# Side-chain substitutions in a minibinder against a LysR substrate-binding domain

The binder covered a broad surface on a LysR substrate-binding domain-containing protein from Actinomycetes: an exposed strand, neighboring helices, and loops rich in aromatic residues and prolines. All structures and binding outcomes here were computed from models of the complex, and none was measured.

Target sequence: MTPGRRALRIDVVSRRIAPASILHAFYQQHPGIELDVVTLINADAASALAEVNAGTLDATFRSLRDSARKVPSGLRSARVIDDRHELLVGPRHPLAKAKTVTLAELADHPIWMPGVTDPEPAGYYHDLAKTFGLTIDTIGPSFGIEALLAEIADSTRLATFHGEGSRYLWPESYDLRRIPVVRPTPVYPLSVIWRADNPHPVLANFLKYLHTRYQATAGEDVWAPDWAR

Starting binder sequence: MKYTDEKSENEFRNIEARLDPDNFDDKIIREFYYKVYMSDEPMSKEELDALIEKFGVTFKQFRKIHKKFVRKLYGLR

Backbone model:
């Protein structure tokens, strides 16, 4: 009896962000694979790494702020996504008609991101705000970005950040405007983390796919915090 | 390809827990957020219009109901 093939199991923080979209694109190019994408309840980075180390996940996508000291010695990591920030505003926001916006232009426009409590994203937005003099409010409960977008859509004052690779869902009637942030573009860095000795035959192909995509995005004027370098 | 999305399910349940199943306005909110969190596709204008029509409200009435609920979620005035 030949052992059966098993699905590649990959953790993403949300099915609405860039890693999920990239996994979908990979699947479309390899429709014969079995791919299970999971988003775990209370999945902090440490929990996801423990599942990769135990072999219950084949890989996870995480931003690695202090990862060199927290990654078990049998795991590998590679930065494979630089998710570009866009400003997300309603049609009556002062910046709604802008084609692009700089970080300096954002200094007078509060950014509302309630419930960003995980250390990785909280640290990222702290560093971004400190570096460029922004007001980014991360306080409050998290119900997912979709719930807060109803308030953003009607606001003349508030904005939020949206990843270029995000697929958050909102009604077309909100008429939200996605405005690229430029000169520099802040990128949210995401690494893939996997076990070095993972024998899954599809994993190697997936890692090569990620590397090739990442190399193709080089050369833009981008910012990431020092720990992402 | 399969998704096991415990996070979206939990976020919907957190919304649902704040709703009264016998309240008319809350029934609309529940169905809206079920579609938002549980769908794989963006909610189209047609889908939103159908939801609004199902409950017999205008778009303006829906936006007022929805805004009131969201502000309650975030502890806003």
């Amino acid at each position: 009896m030949t052992p059966g093939r098993r699905a590649l199991r990959i953790d993403v923080v949300s099915r609405r962000i860039a890693p999920a979209s990239i996994l979908h694109a990979f699947y479309q190019q390899h429709p014969g694979i079995e791919l299970d994408v999971v988003t775990l309840i209370n999945a902090d980075a440490a929990s996801a790494l423990a599942e990769v180390n135990a072999g219950t996940l084949d890989a996870t996508f995480r931003s690695l702020r202090d990862s060199a000291r927290k990654v078990p010695s049998g795991l590998r990591s590679a930065r494979v996504i630089d998710d570009r920030h866009e400003l997300l505003v309603g049609p009556r926001h002062p910046l709604a008609k802008a084609k692009t916006v700089t970080l300096a232009e954002l200094a007078d426009h509060p950014i509302w991101m309630p419930g960003v409590t995980d250390p990785e994203p909280a640290g990222y937005y702290h560093d971004l705000a400190k570096t460029f003099g922004l007001t980014i409010d991360t306080i409050g409960p998290s119900f997912g970005i979709e719930a807060l977008l109803a308030e953003i859509a009607d606001s003349t004052r508030l904005a939020t950040f949206h990843g270029e690779g995000s697929r958050y869902l909102w009604p077309e009637s909100y008429d939200l405007r996605r405005i690229p942030v430029v000169r520099p573009t802040p990128v949210y860095p995401l690494s893939v983390i996997w076990r070095a000795d993972n024998p899954h035959p599809v994993l190697a192909n997936f890692l090569k796919y990620l590397h090739t995509r990442y190399q193709a995005t080089a050369g833009e004027d981008v910012w990431a915090p020092d720990w992402a370098r | 390809m399969k998704y096991t999305d415990e996070k979206s399910e939990n976020e919907f349940r957190n919304i649902e827990a704040r709703l009264d199943p016998d309240n008319f306005d809350d029934k609309i909110i529940r169905e809206f957020y079920y579609k938002v969190y549980m769908s794989d596709e963006p909610m189209s204008k047609e889908e939103l219009d159908a939801l609004i029509e199902k409950f017999g409200v205008t778009f303006k009435q829906f936006r007022k109901i929805h805004k009131k609920f969201v502000r309650k979620l975030y502890g806003l005035r």

The 77-residue binder paired its N-terminal strand with target residues L35 to T39 and laid its helices across the region around target F143, D154 and P171. Each variant was compared with the working design, the best one found up to that point.

## 1. L48→I

Binder L48, in helix 3, packed against target P171. The L48→I variant was predicted to bind about as well as the starting design and was not kept. Isoleucine still touched P171, suggesting that either similarly sized hydrocarbon side chain suited the proline ring.

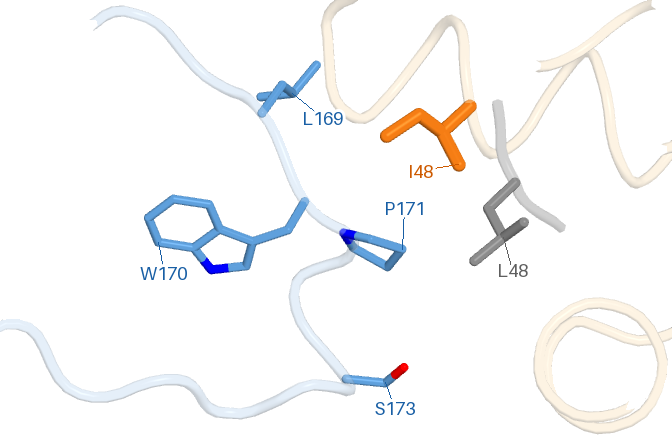
L48→I (old side chain gray, new orange) is shown with target L169, W170, P171 and S173 (blue). Only one of the repeated predictions is pictured each time, with dashes for its possible hydrogen bonds; the discussion ignores those that don't recur across predictions.

## 2. M1→N/L73→F

Binder M1 lay against target L23, H24, Y27, L35 and V37, while binder L73, in helix 4, touched target F143. The variant was predicted to be a far weaker binder and was discarded. No reliable binding arrangement emerged. Polar asparagine was probably a poor match for the largely hydrophobic site around M1, although the bulkier F73 could also have contributed.

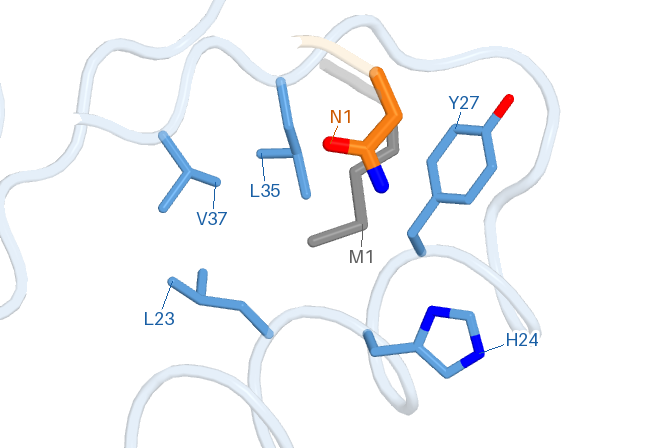
M1→N is shown with target L23, H24, Y27, L35 and V37.

## 3. V36→I

Binder V36, in helix 2, packed against target E146 and made a backbone hydrogen bond to target R16. After V36→I, predicted binding was much tighter, and this became the working design.

Isoleucine retained E146 and also reached target P171. Binder M43 gained packing with P171 and a backbone hydrogen bond with target E172, although binder L48 lost P171. The extra carbon plausibly helped bridge the target's helix and loop.

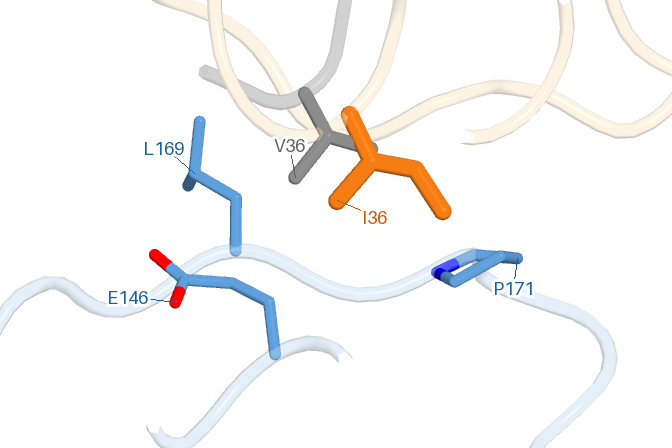
V36→I is shown with target E146, L169 and P171.

## 4. L48→V

Binder L48 now only grazed target S173. With L48→V, predicted binding went down, so leucine stayed. Valine touched target P171, but the recently gained contacts of binder I36 and M43 with that loop disappeared. The shorter side chain may have let the loop settle less favorably against the binder.

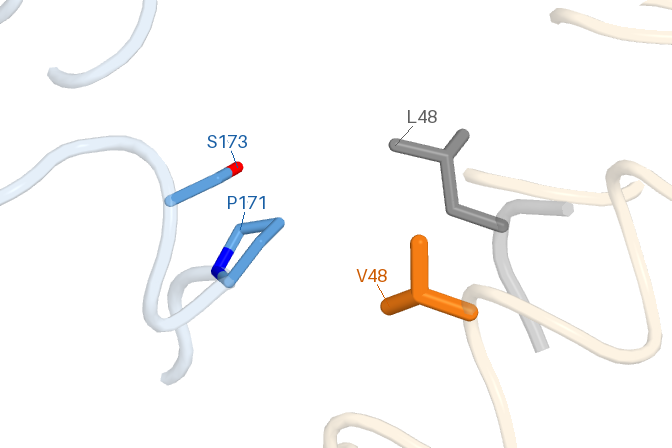
L48→V is shown with target P171 and S173.

## 5. K7→Q/F32→Y

Binder K7, in helix 1, packed against target T39, and binder F32, in helix 2, against target P171. The variant was predicted to be a looser partner for the target and was dropped.

Q7 touched target S14 and made a backbone hydrogen bond to T39, while Y32 kept P171. Binder I36 lost P171 and binder Y37 lost target E146. These losses may have mattered, but could not be assigned to either substitution.

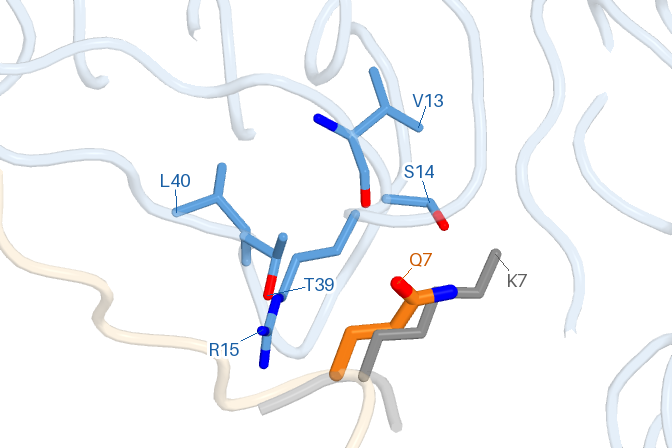
K7→Q is shown with target V13, S14, R15, T39 and L40.

## 6. Y37→F/P42→E

Binder Y37, in helix 2, packed against target E146 and hydrogen-bonded to the backbone of target F143 and A147. Binder P42, in a loop, touched target L169. Predicted binding improved, and both substitutions entered the working design.

F37 packed against target R16 and E146, whereas E42 made no stable contact. Binder K45 newly engaged target W170 and E172. The tyrosine hydroxyl thus appeared dispensable, and removing proline may have freed the loop to reposition helix 3, although neither change was tested alone.

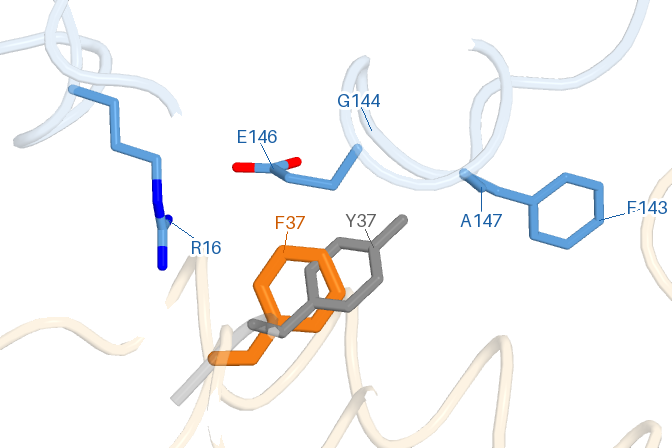
Y37→F is shown with target R16, F143, G144, E146 and A147.

## 7. Y3→Q/K67→E

Binder Y3, in the strand, lay against target R15 and V37, and binder K67, in helix 4, formed a salt bridge with target D154. The variant was expected to bind far less tightly than the working design and was set aside.

Its placement on the target was too uncertain to assign contacts. Losing the aromatic ring, putting a negative charge near D154, or both could have been responsible.

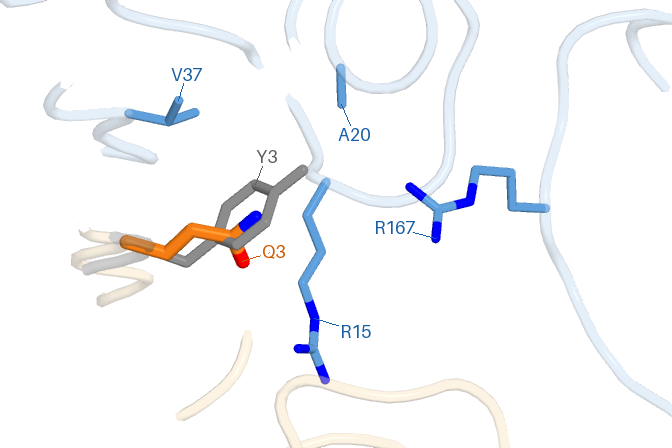
Y3→Q is shown with target R15, A20, V37 and R167.

## 8. N10→D/I36→V

Binder N10, in helix 1, touched target I41. Binder I36 packed against target E146, with a backbone hydrogen bond to target R16. The variant was predicted to be a comparably effective binder and was not adopted.

Both new residues preserved these contacts. I36 had already lost target P171 in variant 6, which may explain why returning to valine made little apparent difference, though compensation by D10 remained possible.

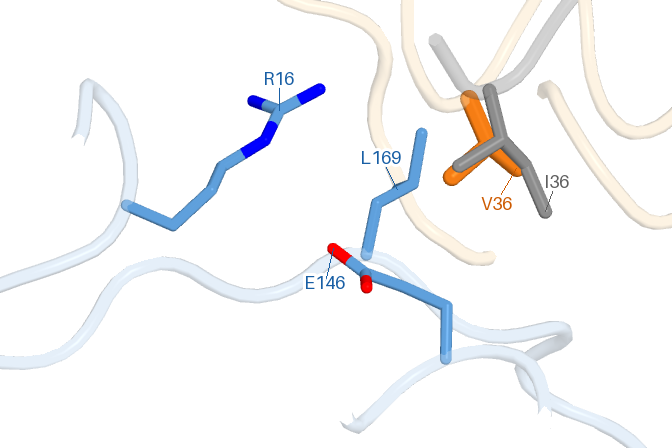
I36→V is shown with target R16, E146 and L169.

## 9. E6→Y/F32→Y

Binder E6, at the start of helix 1, made a backbone hydrogen bond to target T39, and binder F32 rested on target P171. After both substitutions, the binder was predicted to bind more tightly, and it became the working design.

Y6 kept the hydrogen bond and added packing against target I41, while Y32 stayed on P171. Binder T4 also gained a hydrogen bond to target D36. An aromatic ring covering hydrophobic I41 was a plausible source of the gain, especially as F32→Y had also appeared in the weaker variant 5, but Y6 was not tested alone.

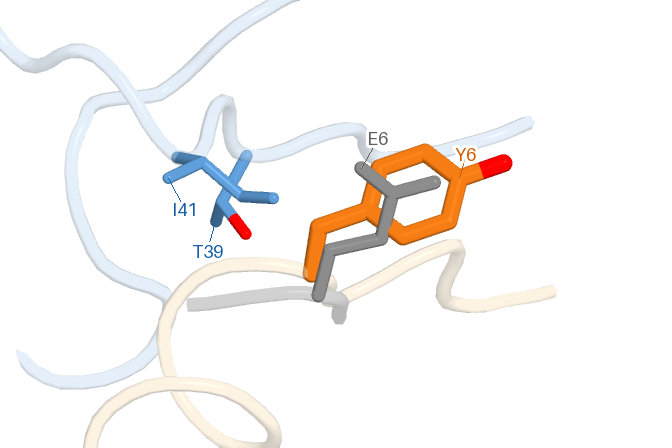
E6→Y is shown with target T39 and I41.

## 10. L76→I

Binder L76, near the C-terminus, packed against target W112 and E151. With L76→I, predicted binding stayed roughly level, and leucine was retained. Isoleucine touched W112 but not E151, suggesting that hydrophobic contact with the tryptophan was sufficient here.

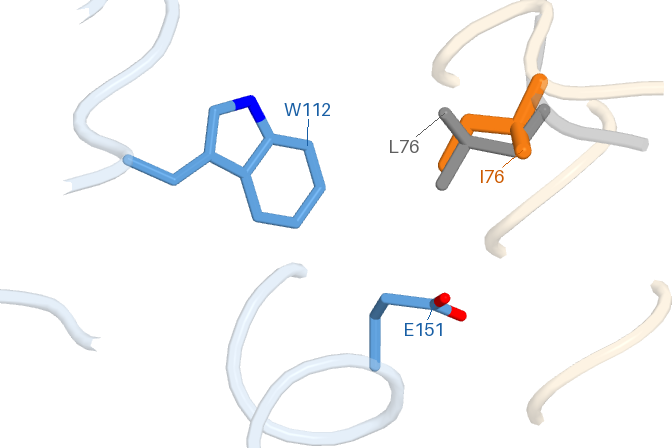
L76→I is shown with target W112 and E151.

## 11. R63→N

Binder R63, in helix 4, formed a salt bridge with target D154, hydrogen-bonded to the backbone of target A150 and packed against target Y174. The target was predicted to find R63→N an essentially unchanged partner, and it was not carried forward.

Asparagine hydrogen-bonded to D154, while binder S8, E11 and F37 gained contacts with target R16. A neutral donor seemed adequate, perhaps helped by those gains.

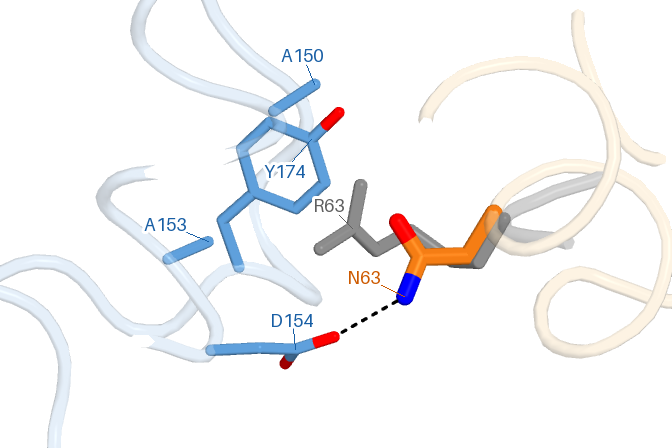
R63→N is shown with target A150, A153, D154 and Y174.

## 12. N10→G/Y74→E

Binder N10 touched target I41, and binder Y74, in helix 4, sat among target W112, P114, P141, F143 and L148. Predicted binding deteriorated sharply, and the variant was discarded.

G10 had no lasting contact, and E74 lost the tyrosine's packing while lying close to the like charge of target E151. An acid probably fitted this hydrophobic pocket badly, although glycine could also have destabilized helix 1.

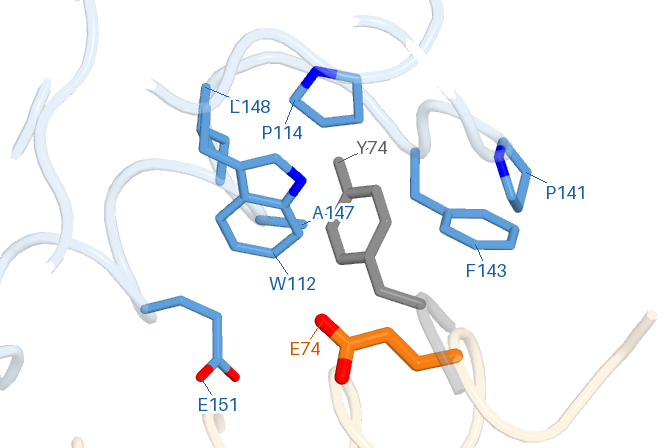
Y74→E is shown with target W112, P114, P141, F143, A147, L148 and E151.

## 13. K7→E/K67→Y

Binder K7 made a backbone hydrogen bond to target T39, and binder K67 was salt-bridged to target D154. The variant was expected to bind much less tightly than the working design and was not kept.

E7 retained its hydrogen bond and touched target S14 and T39. Y67 packed against target E151 without the salt bridge, and binder R71 lost its packing on E151. As in variant 7, removing K67 accompanied a large predicted loss, suggesting that its charge mattered, though both variants carried a second substitution.

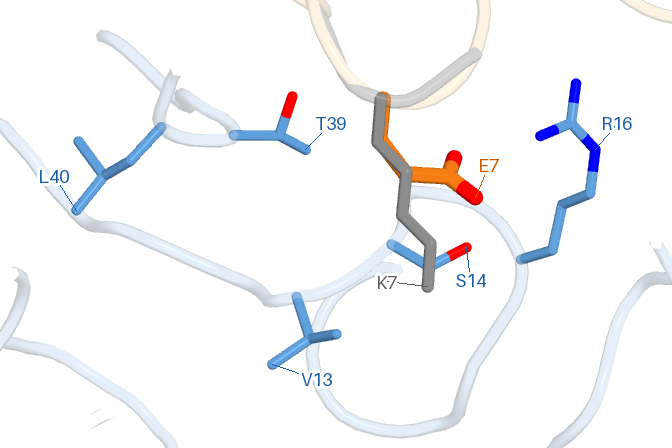
K7→E is shown with target V13, S14, R16, T39 and L40.

## 14. N14→I/K45→E

Binder N14, in helix 1, lightly brushed target F143. Binder K45, in helix 3, packed against target W170 and E172 and hydrogen-bonded to the backbone of target Y168 and E172. The variant was predicted to be a weaker binder and was dropped.

I14 packed against F143, but E45 lost Y168 and W170 and brought a negative charge close to E172. That repulsion and the lost contacts may have outweighed any benefit from isoleucine.

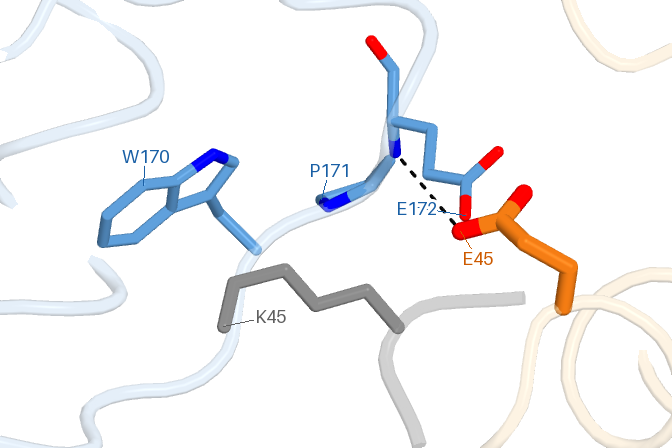
K45→E is shown with target W170, P171 and E172, with the old binder laid onto the new pose.

## 15. K7→Q/Y74→L

Binder K7 bonded to target T39 through its backbone, and binder Y74 occupied the pocket between target W112 and F143. After these substitutions, the binder was predicted to bind much as before, so the working design stood.

L74 kept only target W112 and L148, while Q7 added a hydrogen bond to target R16 and packing against T39. Together with variant 12, this suggested that hydrophobic character mattered more than the ring at position 74, although Q7 may have offset a loss.

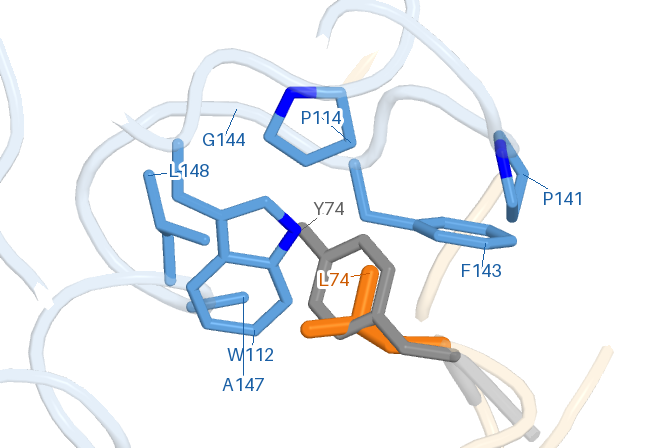
Y74→L is shown with target W112, P114, P141, F143, G144, A147 and L148.

## 16. D49→L/V70→M

Binder D49, in helix 3, lay against target P171, E172 and S173, hydrogen-bonding to the backbone of the latter two and to the serine side chain. Binder V70, in helix 4, packed against target A147 and A150. Predicted binding fell steeply, and the variant was discarded.

L49 touched only S173, and M70 only A147. Leucine could not replace the aspartate's hydrogen bonds, a likely cost, and methionine may have been too long for the shallow alanine surface.

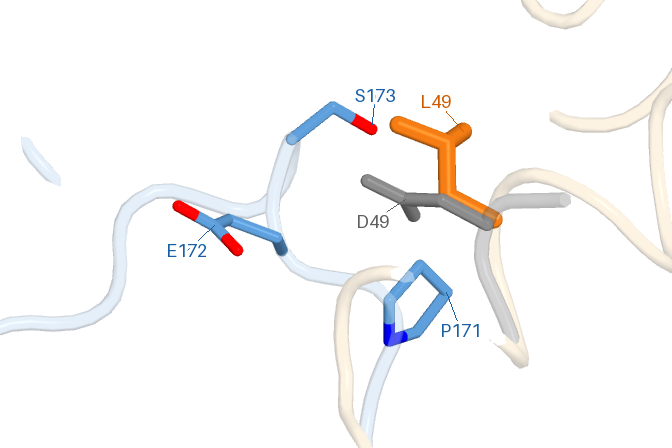
D49→L is shown with target P171, E172 and S173.

## Final design

The best design was variant 9, carrying E6→Y/F32→Y/V36→I/Y37→F/P42→E. It was predicted to bind far better than the starting design, with a confidently modelled interface in which binder E42 now formed a salt bridge with target R167.

Final binder sequence: MKYTDYKSENEFRNIEARLDPDNFDDKIIREYYYKIFMSDEEMSKEELDALIEKFGVTFKQFRKIHKKFVRKLYGLR

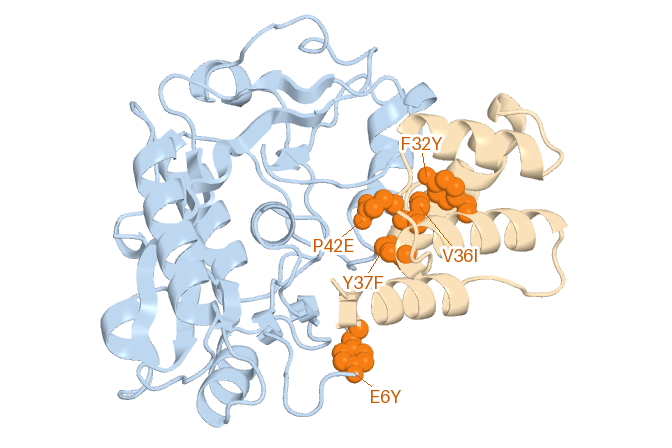
The final complex is shown with the target pale blue, the binder pale orange and side chains that differ from the start as orange spheres.

## What the predictions favored

The predictions favored backbone pairing along target L35 to T39, flanked by hydrophobic cover: binder M1 in the site around target L23 and Y27, binder Y3 on target R15 and V37, and binder Y6 on target I41. The target's W112 and F143 pocket suited a hydrophobic residue at binder position 74, with leucine or isoleucine at 76. Binder I36 and F37 covered target E146, although the advantage of I36 appeared to depend on context.

Around target P171, the favored arrangement combined nonpolar packing from binder Y32 and L48 with hydrogen bonds from binder K45 and D49 to the loop backbone. Near target D154, it kept lysine at binder position 67, while 63 tolerated a neutral hydrogen-bond donor.

Shortening binder L48 to valine was disfavored. So were variants with polar replacements for binder M1 or Y3, acids at 45, 67 or 74, or leucine at 49 with methionine at 70, although these came from paired substitutions whose individual effects remained uncertain.